# Reading mutations in a nanobody against Enterocin A Immunity

The target is Enterocin A Immunity from Leuconostoc fallax.

Target sequence: MNKKDTALFSAIDIAYNDPDVKDNADLARILLNSAKALENGVNRQTIKTKLNNAIVGYSLTHNMKLPAAIVKLHQIISPSAEFSRGIPAIGQWLSR

Starting nanobody, numbered sequentially rather than by an antibody scheme: QVQLVESGGGSVQPGGSLRLSCVVSGYTFRLVIVGWFRQVPGKGLEWVSGILWNDGTTYYADSVKGRFTISQDNAKNTVYLQMNSLKPEDTAMYYCAALITGPYTGALYEYWGKGTQVTVSS

This is the structural model for those sequences.
Amino acid sequence: MNKKDTALFSAIDIAYNDPDVKDNADLARILLNSAKALENGVNRQTIKTKLNNAIVGYSLTHNMKLPAAIVKLHQIISPSAEFSRGIPAIGQWLSR
Amino acid sequence: QVQLVESGGGSVQPGGSLRLSCVVSGYTFRLVIVGWFRQVPGKGLEWVSGILWNDGTTYYADSVKGRFTISQDNAKNTVYLQMNSLKPEDTAMYYCAALITGPYTGALYEYWGKGTQVTVSS
């Protein structure tokens, strides 16, 4: 896996190990499926899109509620993620 | 100051149609998903339909598939729920809800409208 694939795998792993996620079978399955796809060489952007869709689909069936760890993961996989090396990222409102 | 405002509710006979609207305003970042939910007095909240804002992917509860259609007008920040072949079981208060990213953190926040009543009776 290249550097960007490893970063995505790590973000998924952090979310998976959060107690509020790990004890939630539906969320745990969503994250495990994404990690397995990444290990199997599925394109990183395809995984991000499918993972985002699964997260929001989960929210629909759970009264729009998401664990904080899943919200953080969504921030990382969003096309407008604010994270950058050593400098706080500027939010999507700057990029539209 | 995010606001979700539902409209289009009313009374119809079985087999009739109604179109609900949800206007989302006051956000400064990105609308992620809008969903419709309904509640009958004395019962829990039931999910009805949802739409992903960025690509228009739609979702439906089994109880409304084939009868209800969700759609969006991105220019107006509006989501519609076309409800056809209405049944007495569809009588409920209908709420729209949205997940919206915040302008500074990218965090997701949930917002709810106050609801619009749909009554289906003969």

Every structure and outcome here is a computed prediction, not an experimental measurement.

## 1. F29S+E110F

Problem: The binder's Phe29 (CDR1) has no steady contact, while Glu110 (CDR3) forms a salt bridge with target Lys65. Is F29S+E110F likely to strengthen binding?

Solution: No, it probably weakens it, so the starting design remains the incumbent. The variant has no reliable pose, leaving the cause unclear.

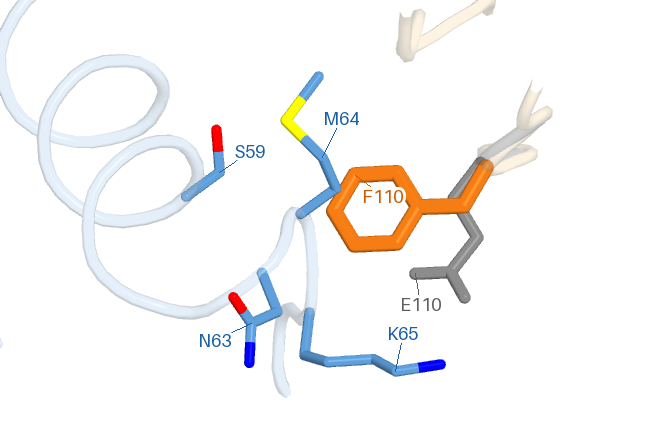
E110F overlaid on the earlier pose near target Met64 and Lys65, with the old side chain gray, the new orange and target residues blue. Only one of the repeated predictions is pictured each time, with dashes for its possible hydrogen bonds; a bond that most other predictions lack is treated as absent in the text.

## 2. V32I+L99P

Problem: Val32 (CDR1) grazes target Val56 and His74, and Leu99 (CDR3) rests on target Met64. Would V32I+L99P make predicted binding worse or better?

Solution: Worse. Again no dependable pose emerges. Proline may distort the base of CDR3, though neither mutation is tested alone.

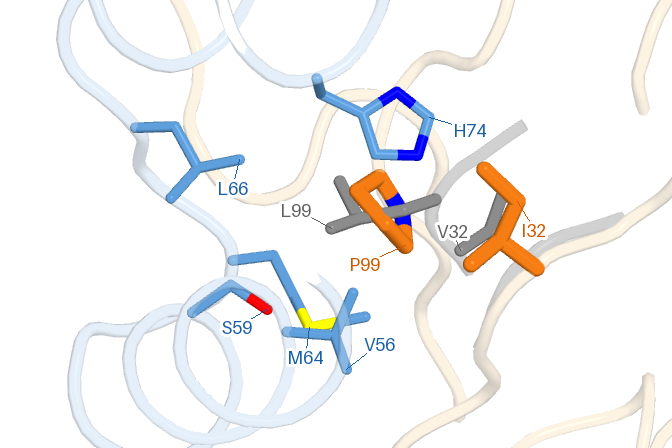
V32I+L99P overlaid on the earlier pose near target Val56, Met64 and His74.

## 3. A107P+E110P

Problem: In CDR3, Ala107 brushes target Val71 and Gln75, and Glu110 pairs with target Lys65. Is A107P+E110P neutral for predicted binding?

Solution: No, it is strongly beneficial and becomes the incumbent. Pro107 packs against target Gln75, while Pro110 gives up the salt bridge and only skims target Met64. Proline restricts the backbone, so a better-shaped loop may outweigh the lost charge pair.

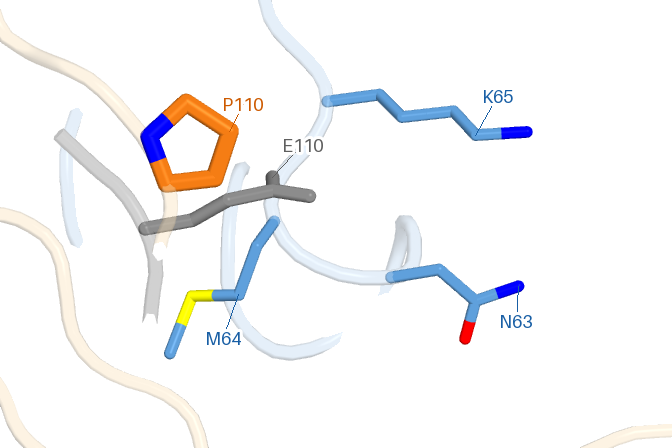
E110P beside target Asn63, Met64 and Lys65.

## 4. F29Y+V32F+I33A

Problem: In CDR1, Phe29 now touches target Ala81, Val32 meets target Val56, and Ile33 covers target Val56 and Leu60. Which direction does predicted binding move with F29Y+V32F+I33A?

Solution: Upward, and all three carry forward. Tyr29 hydrogen-bonds to the target's Ser80 backbone, Phe32 spans target Asn52, Val56 and His74, and Ala33 keeps target Leu60. The binder's Leu45 backbone also gains a hydrogen bond to target Asn63. The large ring plausibly covers surface that valine cannot reach.

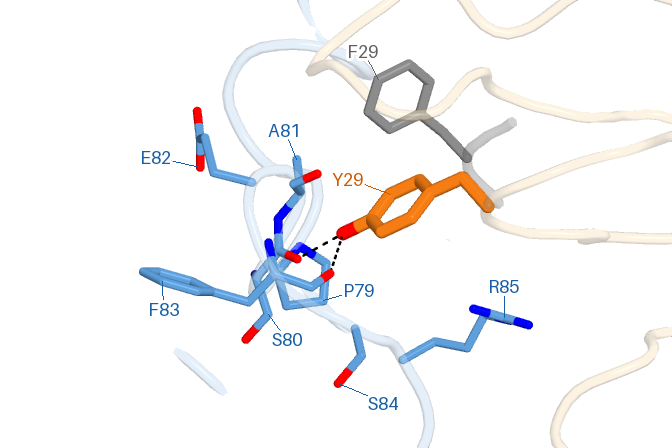
F29Y beside the target stretch from Pro79 to Arg85.

## 5. Y29K+F32M+A98S

Problem: Tyr29 bonds to target Ser80, Phe32 covers target Asn52, Val56 and His74, and Ala98 (CDR3) grazes target Met64. Is Y29K+F32M+A98S likely to strengthen binding?

Solution: No, it probably weakens it. Lys29 finds no steady partner, Met32 retains only target Val56, and Ser98 sits much as alanine did. Losing the broad ring at 32 is a plausible cause.

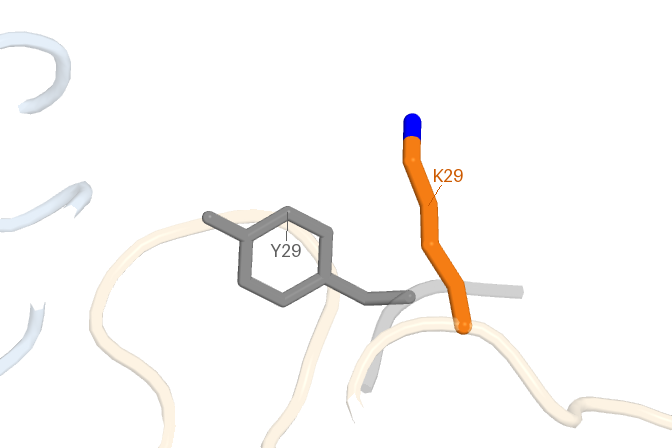
Y29K, with the old binder laid onto the new pose and no target residue close enough to draw.

## 6. G35L+L108T

Problem: Gly35 (CDR1) lies at the edge of target Leu60 and Met64, and Leu108 (CDR3) leans on target His74. Would G35L+L108T make predicted binding worse or better?

Solution: Much worse, with no trustworthy pose. Leucine may crowd the space glycine leaves, and threonine offers less hydrophobic surface at 108. Either could be responsible.

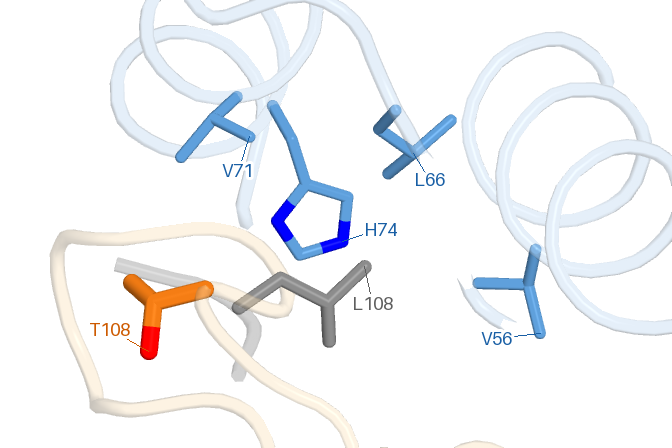
L108T overlaid on the earlier pose near target Leu66, Val71 and His74.

## 7. Y29E+D55E+G106A

Problem: Tyr29 bonds to target Ser80, Asp55 (CDR2) skims target Asn53, and Gly106 (CDR3) skims target Gln75. Is Y29E+D55E+G106A neutral for predicted binding?

Solution: Yes, about neutral, so the incumbent stays. Glu29 forms a salt bridge with target Arg85, Glu55 hydrogen-bonds to target Asn53, and Ala106 remains peripheral. The new polar contacts may only repay the cost of shedding water.

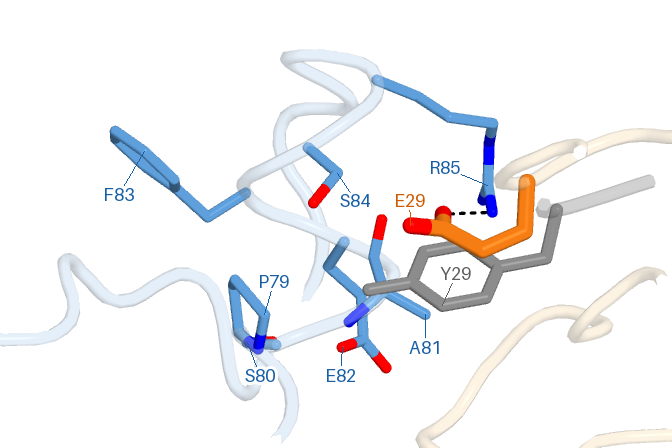
Y29E near target Ser80 and Arg85.

## 8. Y59L+L99I+P107S

Problem: Tyr59 (CDR2) lies on target Gly57 and Leu60, Leu99 on target Val56 and Met64, and Pro107 on target Gln75. Which direction does predicted binding move with Y59L+L99I+P107S?

Solution: Downward. Leu59 and Ser107 make only glancing contact, and Ile99 trades target Val56 for Leu60. Thinner packing at several sites is the likely reason.

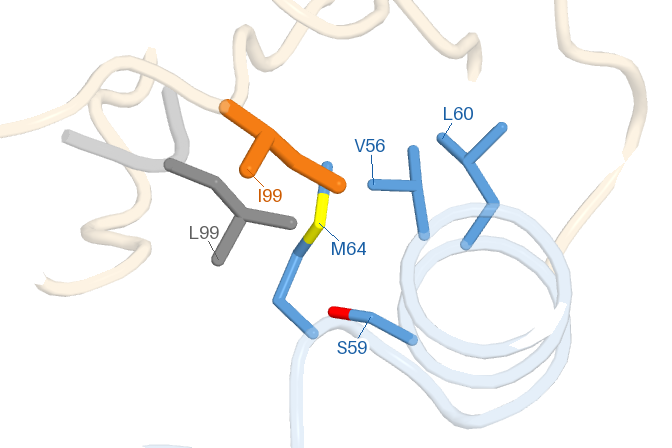
L99I among target Val56, Leu60 and Met64.

## 9. Y29F+R30Y+L108I

Problem: Tyr29 bonds to target Ser80, Arg30 (CDR1) brushes target Ser78 and Pro79, and Leu108 meets target His74. Is Y29F+R30Y+L108I likely to strengthen binding?

Solution: No, it is probably neutral, and the incumbent stays. The pose shifts and Phe29 loses contact, but Tyr30 packs against target Pro79 and Ser80, and the binder's Thr101 hydrogen-bonds to that serine. Ile108 keeps target His74, suggesting that a similar hydrophobic side chain can serve there.

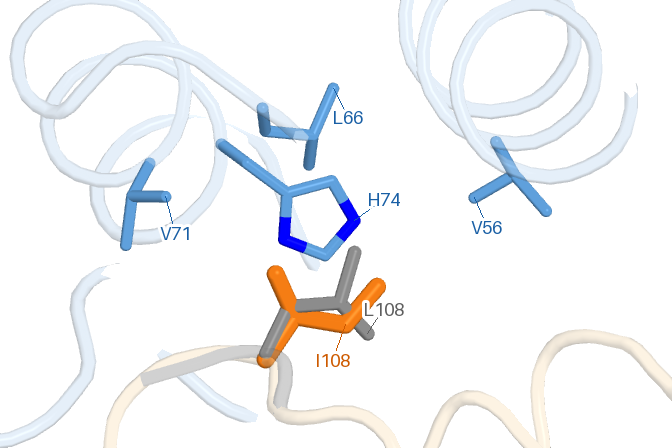
L108I near target Val71 and His74, with the old binder laid onto the new pose.

## 10. I51Y+P110A

Problem: Ile51 (CDR2) grazes target Leu60, and Pro110 now rests on target Met64. Would I51Y+P110A make predicted binding worse or better?

Solution: Much worse. Both new residues keep those contacts, but the pose shifts and the binder's Leu45 loses its bond to target Asn63. Local contacts explain little. A looser CDR3 or a crowded CDR2 might be responsible.

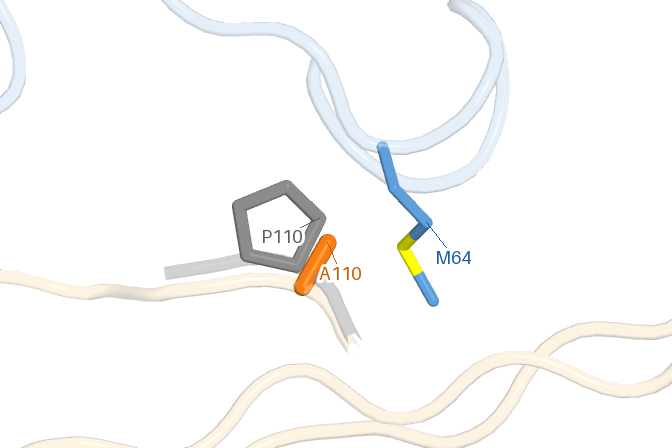
P110A beside target Met64.

## 11. F32V+Y109E

Problem: Phe32 covers target Asn52, Val56 and His74, while Tyr109 (CDR3) has no steady contact. Is F32V+Y109E neutral for predicted binding?

Solution: No, it is detrimental. Val32 reaches only target Val56, and Glu109 finds no partner. The echo of variant 5 points toward the missing ring, although the added charge could also matter.

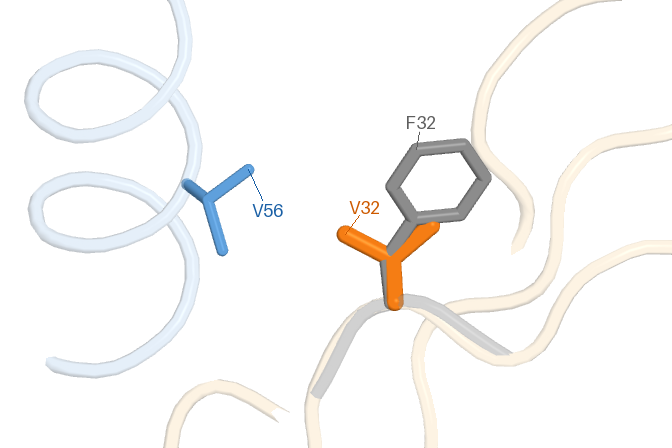
F32V beside target Val56, with the old binder laid onto the new pose.

## 12. P107V+Y109Q

Problem: Pro107 packs against target Gln75, and Tyr109 has no steady partner. Which direction does predicted binding move with P107V+Y109Q?

Solution: Upward, making this the incumbent. Val107 only brushes target Val71 and Gln75, and Gln109 makes no steady contact. The gains lie elsewhere in CDR3: the backbones of Pro103 and Tyr104 hydrogen-bond to target Ser80, and Pro103 also bonds to the target's Glu82 backbone. The mutations probably act indirectly, letting the loop settle differently.

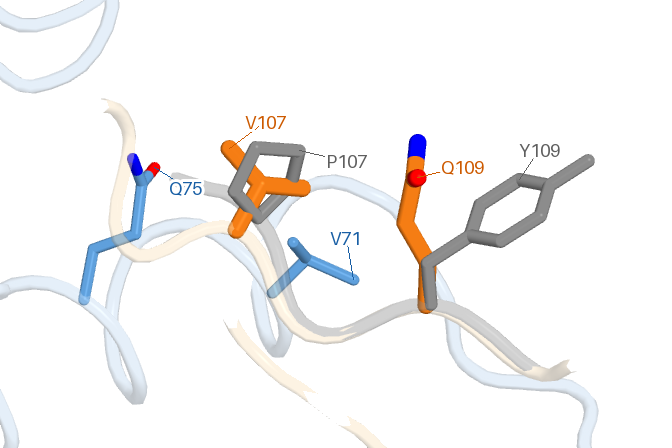
P107V+Y109Q near target Val71 and Gln75, with the old binder laid onto the new pose.

## 13. R30I+L108S

Problem: Arg30 skims target Ser78, and Leu108 leans on target His74. Is R30I+L108S likely to strengthen binding?

Solution: No, it probably weakens it greatly. Ile30 gains target Pro79 and Ser80, but Ser108 leaves target His74. The binder's Tyr29 also loses its packing, and Pro103 its bond to target Ser80. As in variant 6, a small polar residue at 108 seems a poor substitute for leucine.

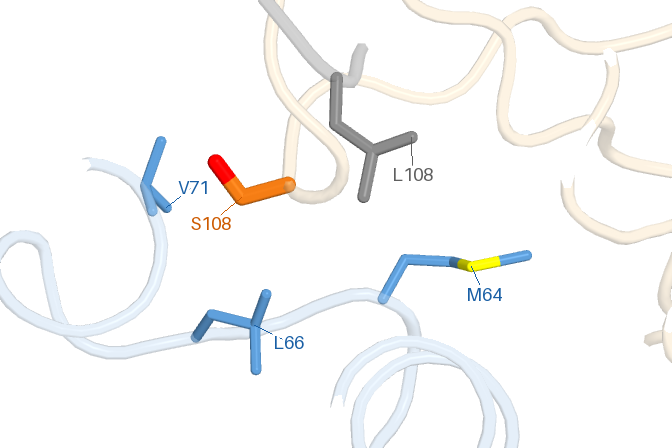
L108S near target Met64, Leu66 and Val71, with the old binder laid onto the new pose.

## 14. R30V+G50R+V107Y

Problem: Arg30 grazes target Ser78, Gly50 (CDR2) grazes target Leu60, and Val107 grazes target Val71 and Gln75. Would R30V+G50R+V107Y make predicted binding worse or better?

Solution: Much worse. In a different pose, Val30 has no steady contact, Arg50 engages target Leu60, Asn63 and Trp93, and Tyr107 lands among target Lys48, Thr49, Asn52 and Pro79. The bulkier side chains probably cannot fit the earlier arrangement, and their new contacts do not compensate.

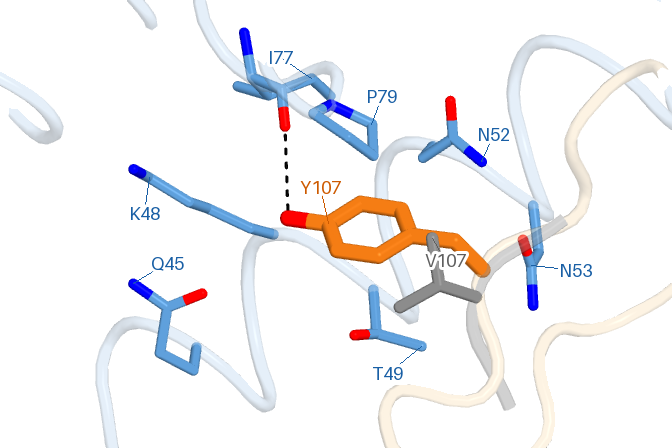
V107Y near target Lys48, Thr49, Asn52 and Pro79, with the old binder laid onto the new pose.

## 15. Y29E+R30L

Problem: Tyr29 now bonds to the backbone of target Pro79 and Ala81, and Arg30 skims target Ser78. Is Y29E+R30L neutral for predicted binding?

Solution: Yes, about neutral, so the incumbent stays. Glu29 has no steady partner, Leu30 packs against target Pro79, and the CDR3 bonds gained in variant 12 disappear. The contacts do not explain why these losses cost so little.

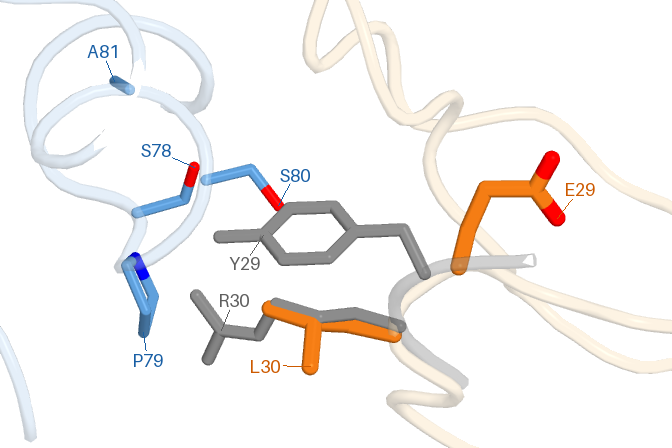
Y29E+R30L beside target Ser78 to Ala81.

## 16. A97Y+A98M

Problem: At the base of CDR3, Ala97 packs against target Met64 and Ala98 grazes it. Which direction does predicted binding move with A97Y+A98M?

Solution: Sharply downward. Tyr97 reaches target Leu60 and Met64, while Met98 has no steady contact. The pose shifts, Tyr29 loses its packing, and Phe32 lets go of target Asn52. The added bulk probably disturbs a close fit.

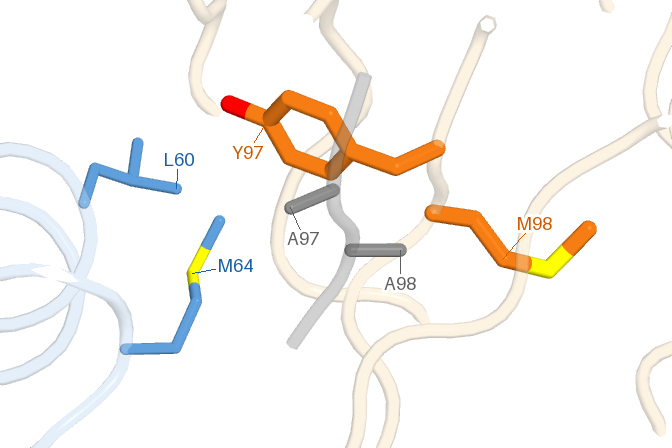
A97Y+A98M beside target Leu60 and Met64.

## What the predictions favor

Variant 12 is the best design overall, with a confidently modelled interface and far better predicted binding than the start. It carries F29Y+V32F+I33A+A107V+Y109Q+E110P.

Final sequence: QVQLVESGGGSVQPGGSLRLSCVVSGYTYRLFAVGWFRQVPGKGLEWVSGILWNDGTTYYADSVKGRFTISQDNAKNTVYLQMNSLKPEDTAMYYCAALITGPYTGVLQPYWGKGTQVTVSS

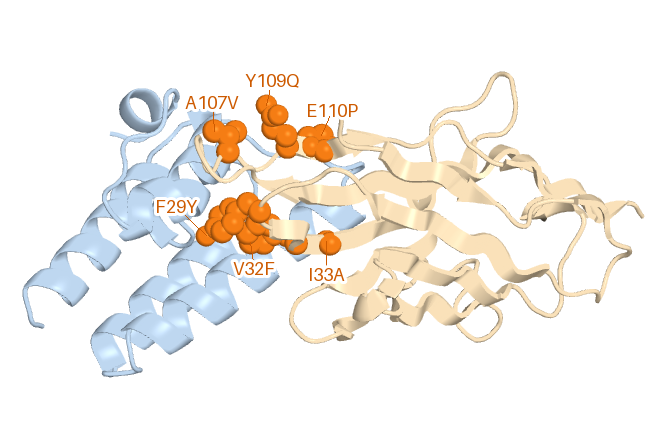
The final complex, with the target pale blue, the binder pale orange and side chains that differ from the start as orange spheres.

The predictions favor hydrophobic cover over target Val56, Leu60 and Met64. The binder supplies it through Ala33, Leu52, Tyr59, Ala97 and Leu99, together with framework Phe37, Trp47 and Trp112. They also favor an aromatic ring at binder position 32 and leucine or isoleucine at 108, both reaching target His74. Proline at 110 accompanies the largest gain, and the salt bridge to target Lys65 appears dispensable.

The target's Pro79 to Glu82 stretch offers hydrogen bonds to Tyr29 and the CDR3 backbone, although binder positions 29 and 30 tolerate varied side chains. The predictions argue against small polar residues at 108, giving up the ring at 32, and adding bulk at binder positions 35, 50, 51, 97 and 98 or a large ring at 107. Since every variant combines mutations, each of these preferences remains an inference.